Engineer: The target is a KTSC domain-containing protein from an unclassified Carnobacterium, possibly just one domain: MASKINEIKGYFDLDEEQMETLSLVYAHHMDILHNPPEYTMDNITEIKVNSKQNFVSITFTNGKIFHYTADGSWY

The starting nanobody, numbered sequentially, is: QVQLVESGGGLVQAGGSLRLSCAASGYTDGILPMGWFRQAPGKEREGVAAMSTKYDFPLYADSVKGRFTISRDKGKNTVYLQMDSLKPEDTATYYCAANVRISRSGREIHWGQGTQVTVSS

Here is the predicted structure of the unmutated complex.
């Protein structure tokens, strides 16, 4: 039986630096984009970390994924 | 050591409301996120809501968005879960959780004992 990865668990597992990266860079990113409705927090389906490449990812309901880095950038 | 104590569970009719509280005590300096998870019989424990103790970033599981609100008292290690428009499928044991620094590089999730929420149809 398949289970869906829960964004709460992904967020809860972040360390302090990762949580800071996610919280601050996502907010700045959304501000630059003028808060598009497709990327609100309500549309987040997954949060996870890529330790090898040092970013935190957000996946949205429309399938878009953004990678956030500690230097304040996203891609 | 960190102790987490939940309260506020109970039996309520569908459409009703409950407010859960979770108080953390003991060594609480290392707590970063606090949140709520739930587990119904025969199902895996799932995250319900979480928030940082430091950043304004509340998150909710899709199944509770718009119905549940997580909040905390600043300066206290207490989080609340306001549950409105309750449905029978919200029936579960609700657990408070905290992710706590236990060493320079180590973190551990501490769990409360759980509080039962039962929503009758």
């Amino acid at each position: 039986m398949a289970s869906k990865i829960n964004e709460i668990k992904g967020y809860f597992d972040l360390d302090e630096e990762q949580m800071e990266t996610l919280s601050l860079v996502y907010a700045h990113h959304m501000d630059i984009l003028h808060n598009p409705p497709e990327y609100t927090m309500d549309n987040i389906t997954e949060i996870k970390v890529n330790s090898k490449q040092n970013f935190v990812s957000i996946t949205f309901t429309n399938g878009k994924i953004f990678h956030y880095t500690a230097d304040g950038s996203w891609y | 050591q960190v102790q987490l104590v939940e309260s506020g569970g109970g039996l309520v009719q569908a459409g009703g409301s409950l407010r859960l509280s979770c108080a953390a005590s003991g060594y609480t300096d290392g707590i970063l996120p606090m949140g709520w998870f739930r587990q119904a019989p025969g199902k895996e424990r799932e995250g319900v809501a979480a928030m940082s103790t430091k950043y304004d970033f509340p998150l909710y599981a899709d199944s509770v968005k718009g119905r549940f609100t997580i909040s905390r008292d600043k300066g206290k290690n207490t989080v609340y879960l306001q549950m409105d428009s309750l449905k029978p499928e919200d029936t579960a044991t609700y657990y408070c959780a905290a992710n706590v620094r236990i060493s320079r590089s180590g973190r551990e999730i501490h769990w409360g004992q759980g509080t039962q929420v039962t929503v009758s149809s």

Where do they meet?

Analyst: On a largely helical site, where target Y11, F12 and M19 offer hydrophobic surface beside acidic D15, E16 and E20. The binder uses all three CDRs and some framework. All structures and binding changes here are predictions, not measurements.

Engineer: Is F57W worth synthesizing for tighter binding?

Analyst: No, it is predicted to bind worse. Binder F57, in CDR2, rests against target Y11, L22, S23, Y26 and M41. Tryptophan keeps these, reaches I44 and I47, and adds a backbone hydrogen bond to Y11, so the contacts don't explain the loss.

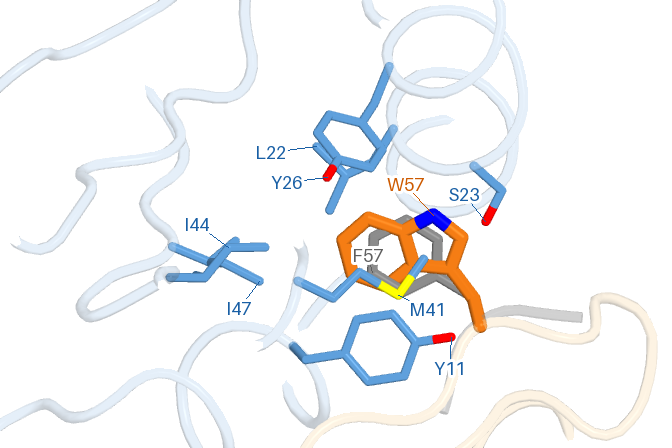
F57W beside target Y11, L22, Y26 and M41, with the old side chain gray, the new orange and target residues blue. In every panel, a dashed line is a polar contact in that particular model; some don't hold up in repeat predictions, and the text doesn't count them.

Engineer: What is the net effect of A50P?

Analyst: A large predicted loss, with no reliable pose. A50 in CDR2 packs against target F12. Proline lacks a backbone NH and may distort the strand supporting that contact.

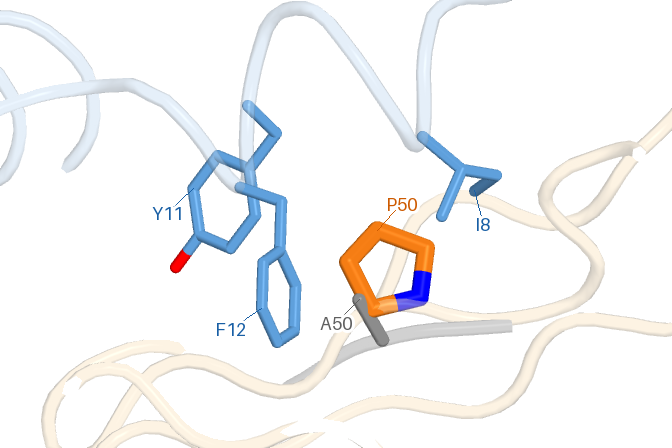
A50P overlaid on the earlier pose, near target I8, Y11 and F12.

Engineer: Does L59G leave binding unchanged?

Analyst: No, predicted binding drops sharply, and the placement becomes uncertain. Glycine removes the CDR2 side chain covering target Y11, presumably leaving a gap.

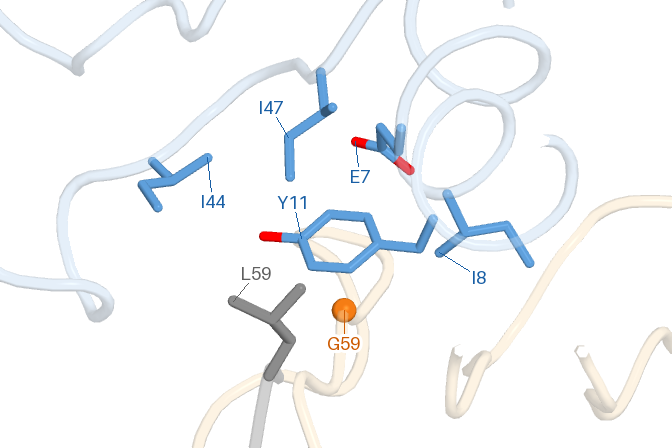
L59G near target I8, Y11 and I44.

Engineer: Is L59W worth making?

Analyst: No, the prediction is weaker binding. Tryptophan keeps target Y11 and adds I8, but binder L32 and P33 lose target M19, and binder K65 loses its salt bridge to target E7. The bulk may shift the binder despite new contacts elsewhere.

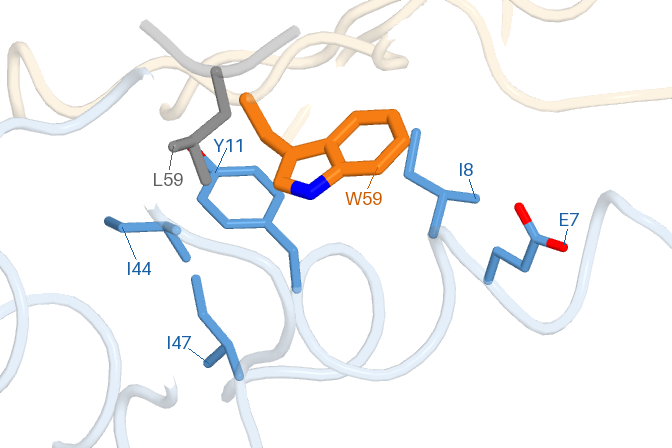
L59W near target E7, I8 and Y11.

Engineer: What does F57L do overall?

Analyst: It brings a large computed loss and no dependable pose. Leucine is hydrophobic, but probably cannot span the patch from target Y11 to Y26 as an aromatic ring does.

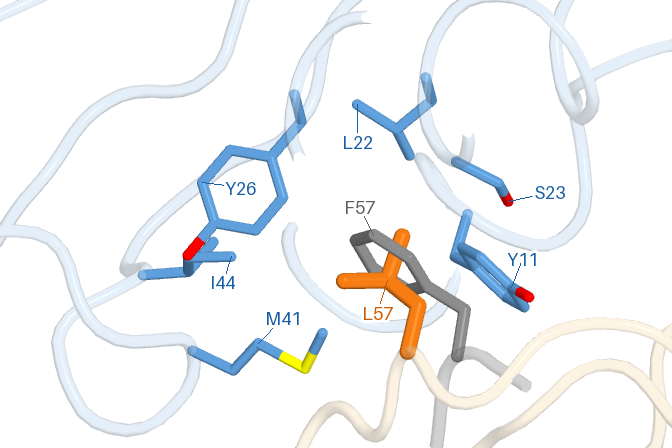
F57L among target Y11, L22, Y26 and M41.

Engineer: Is binding the same with S52T?

Analyst: No, it falls steeply in the prediction, without a settled pose. CDR2's S52 only grazes target Y11 and M19. An added methyl might crowd this spot, though such light contacts leave the cause unclear.

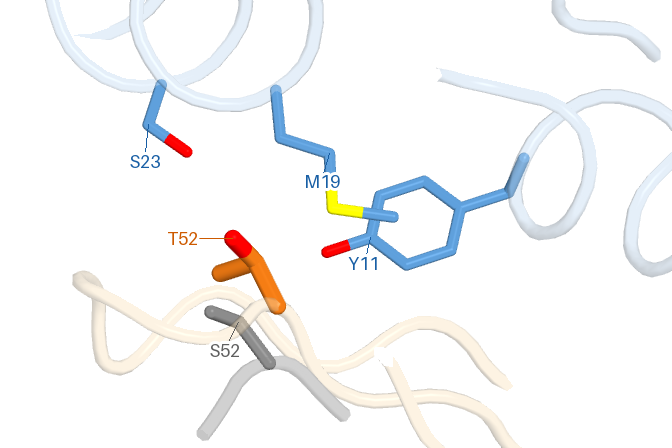
S52T near target Y11, M19 and S23.

Engineer: Would Y55N+N99E+I109V merit synthesis?

Analyst: No, expect much weaker binding; no trustworthy pose emerges. CDR2's Y55 covers target M19, E20, S23 and L24. In CDR3, N99 and I109 pack against target F12, with N99 also hydrogen-bonding to its backbone. Lost packing or added negative charge could hurt, but the mutations aren't separated.

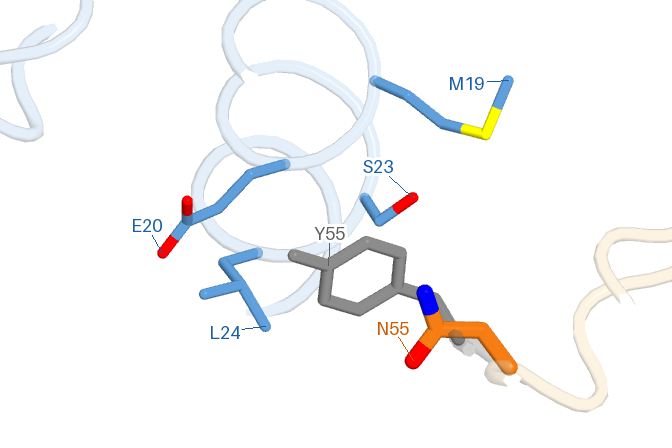
Y55N overlaid on the earlier pose, beside target M19, E20, S23 and L24.

Engineer: What is the net result of P58I?

Analyst: A predicted gain, making this candidate the current lead. Either residue at this CDR2 position only brushes target M41. Binder P33 gains target Y11 and binder L59 gains target I44, although the K65 salt bridge goes. Replacing proline may let the neighboring backbone settle better.

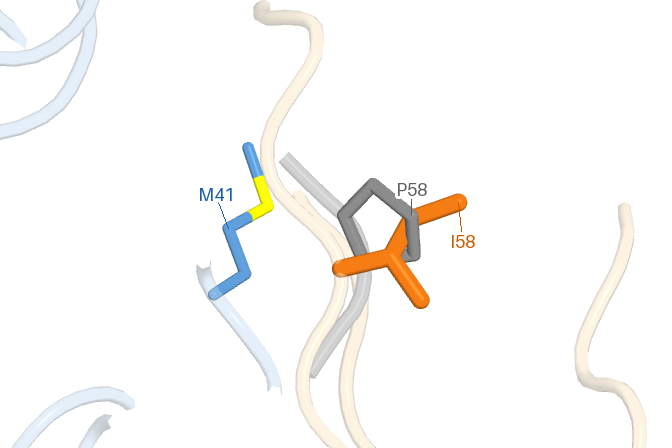
P58I beside target M41.

Engineer: Does A98K+N99L+I109E leave the current lead's binding as it is?

Analyst: No, modelled binding is far worse, with no convincing pose. These CDR3 positions all border target F12, A98 only marginally. The candidate puts charges near that ring and removes N99's hydrogen-bonding amide; any of these changes could contribute.

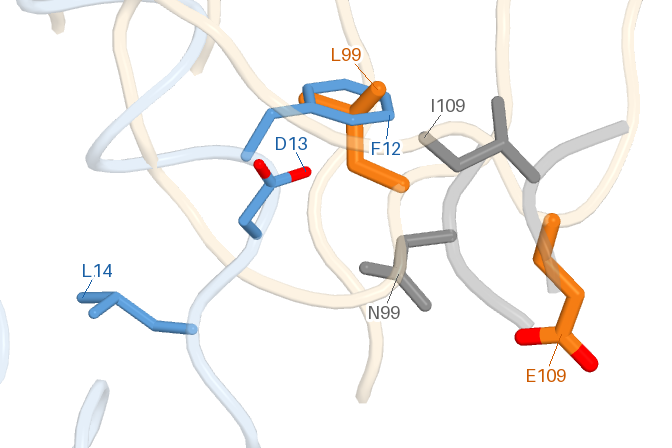
N99L and I109E overlaid on the earlier pose, near target F12, D13 and L14.

Engineer: Should I make S52L+L59S+R101H?

Analyst: No, it is predicted to bind far worse and has no reliable placement. It enlarges S52, shrinks L59 where it meets target E7, Y11 and I44, and replaces the CDR3 arginine that pairs with target E16. Their individual costs are unknown.

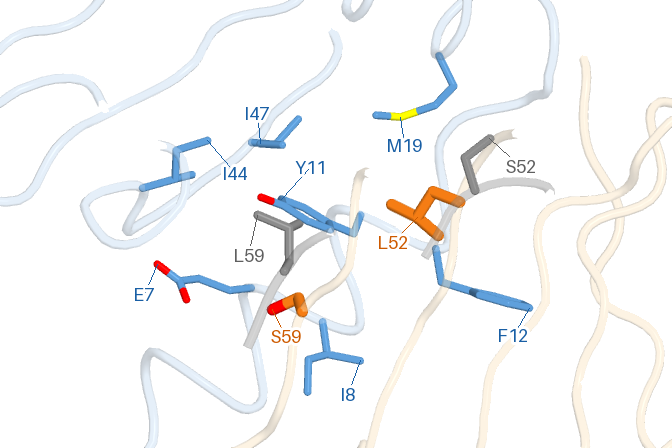
L59S and S52L near target E7, Y11, M19 and I44.

Engineer: Where does P33D+Y55T+D56G leave binding?

Analyst: Far lower in the prediction, with the pose unresolved. CDR1's P33 contacts target Y11, F12 and M19, an unlikely home for aspartate. Y55 also loses its ring, while D56 only skims target M41. No single mutation can be blamed.

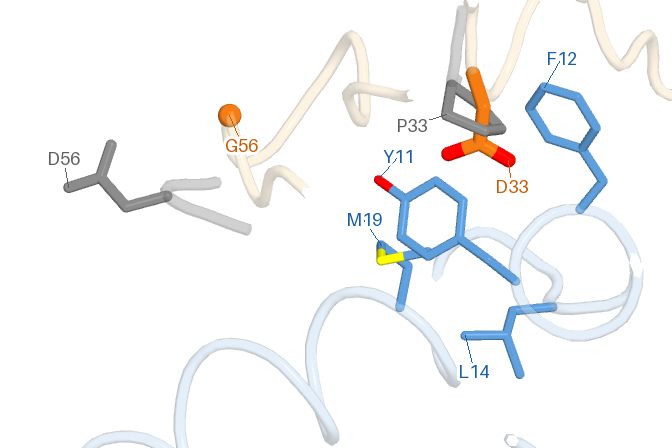
P33D and D56G, with target Y11, F12, L14 and M19.

Engineer: Does P33K leave binding unchanged?

Analyst: No, predicted binding rises, and this becomes the current lead. Lysine keeps proline's contacts and hydrogen-bonds to the target's L14 backbone. Its long chain plausibly supplies packing while the amine reaches a polar partner. Binder N99 also bonds to that backbone, and binder R104 gains backbone hydrogen bonds with target E16 and E17.

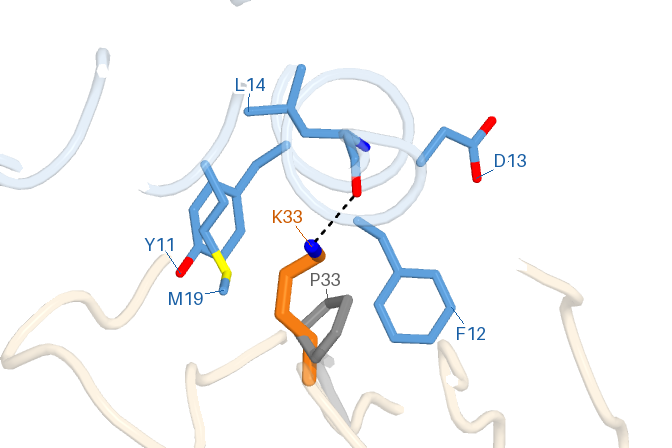
P33K among target Y11, F12, L14 and M19.

Engineer: Is D56N+F57W+G106S worth synthesizing?

Analyst: Yes, it is predicted to bind better and becomes the current lead. Compared with F57 here, W57 adds target S23 and I44 but loses I47. Binder G47 regains a backbone hydrogen bond to target N6, while binder L59 loses target E7. Positions 56 and 106 still barely reach target M41 and D15, respectively. F57W alone fared worse in the starting design, so the accompanying or earlier mutations may matter; none gets sole credit.

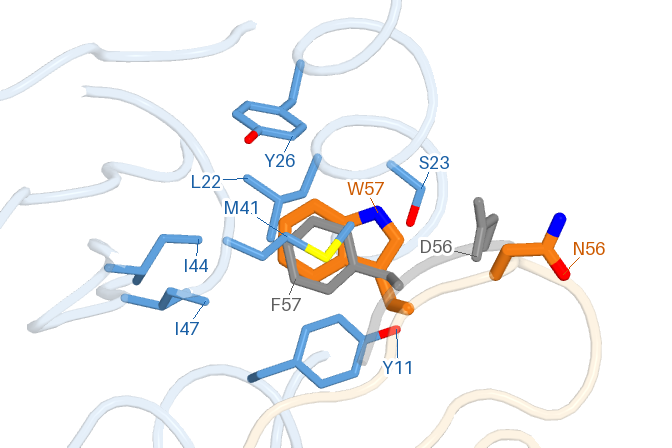
F57W and D56N, with target Y11, S23, Y26, M41 and I44.

Engineer: What is the net effect of S106A?

Analyst: Essentially none is predicted, so serine stays. Both residues just graze target D15 from CDR3, suggesting the hydroxyl contributes little.

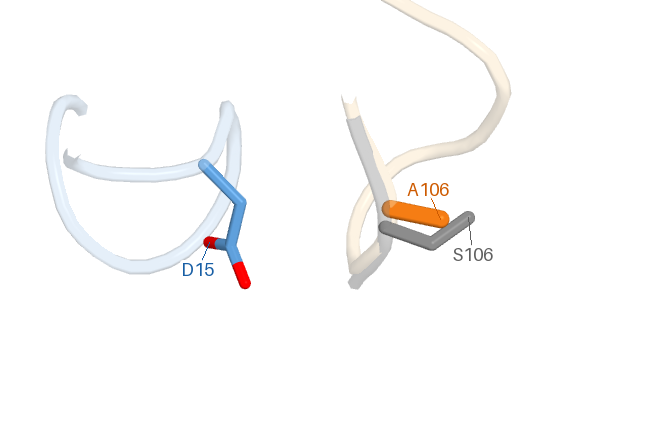
S106A beside target D15.

Engineer: Does binding hold steady with N99K?

Analyst: No, computed binding drops greatly. Lysine keeps the target F12 contacts but loses the L14 backbone bond. Binder K33 gains hydrogen bonds, yet binder L32, F37 and Y55 lose target M19, K9 and L24, respectively. Asparagine's compact amide seems to fit this backbone better.

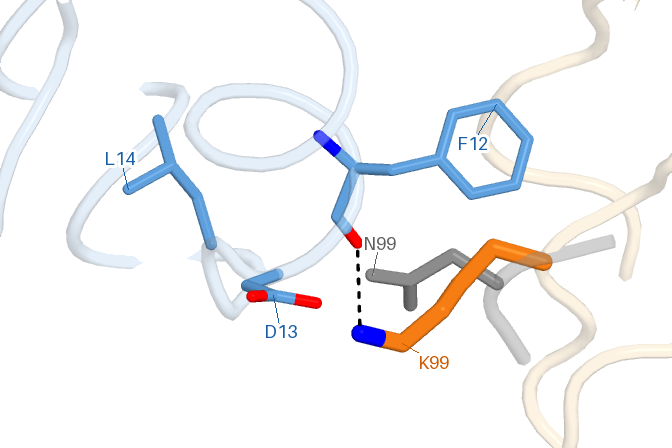
N99K near target F12, D13 and L14.

Engineer: Is L32T+I58A+S106L one to make?

Analyst: No, predicted binding is much weaker. In CDR1, threonine keeps target E16 but loses M19. A58 still brushes target M41, and L106 makes no lasting contact. Despite new contacts with target Y11, binder Y55, W57 and N99 lose target L24, I44 and the L14 bond, respectively. Reduced hydrophobic packing may contribute, but the causes are entangled.

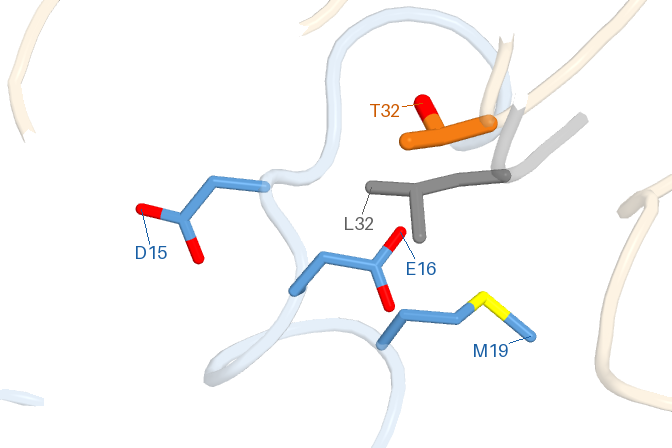
L32T near target D15, E16 and M19.

Engineer: Which design is best overall?

Analyst: P33K+D56N+F57W+P58I+G106S, predicted to bind far better than the start, with a confidently modelled interface: QVQLVESGGGLVQAGGSLRLSCAASGYTDGILKMGWFRQAPGKEREGVAAMSTKYNWILYADSVKGRFTISRDKGKNTVYLQMDSLKPEDTATYYCAANVRISRSSREIHWGQGTQVTVSS

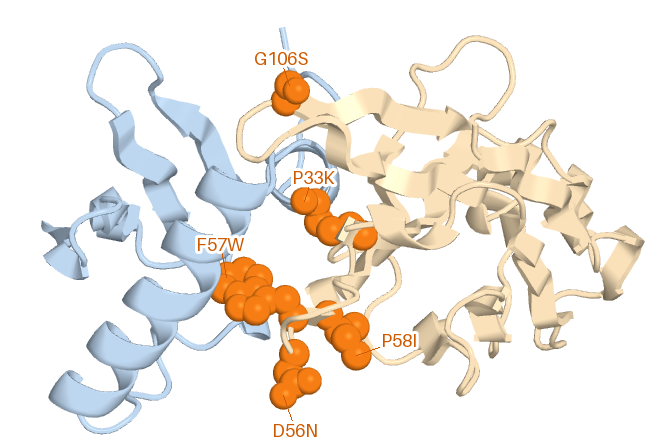
The final complex, target pale blue and binder pale orange, with mutated side chains as orange spheres.

Engineer: What does this target want from a binder?

Analyst: The predictions favor hydrophobic cover for target Y11, F12 and M19, together with hydrogen bonds to the nearby backbone. On the binder, that means an aromatic at 57, with tryptophan favored only in combination, medium-sized leucine at 59, lysine at 33 and asparagine at 99. Isoleucine beats proline at 58, apparently indirectly.

Binder L32, F37, Y55 and I109 supply further packing, while R101 and R104 pair with target E16 and E20, though none is varied alone. Position 106 accepts serine or alanine.

The predictions argue against proline at 50, enlarging S52, leucine at 57, glycine or tryptophan at 59, and lysine at 99, even though the site is acidic.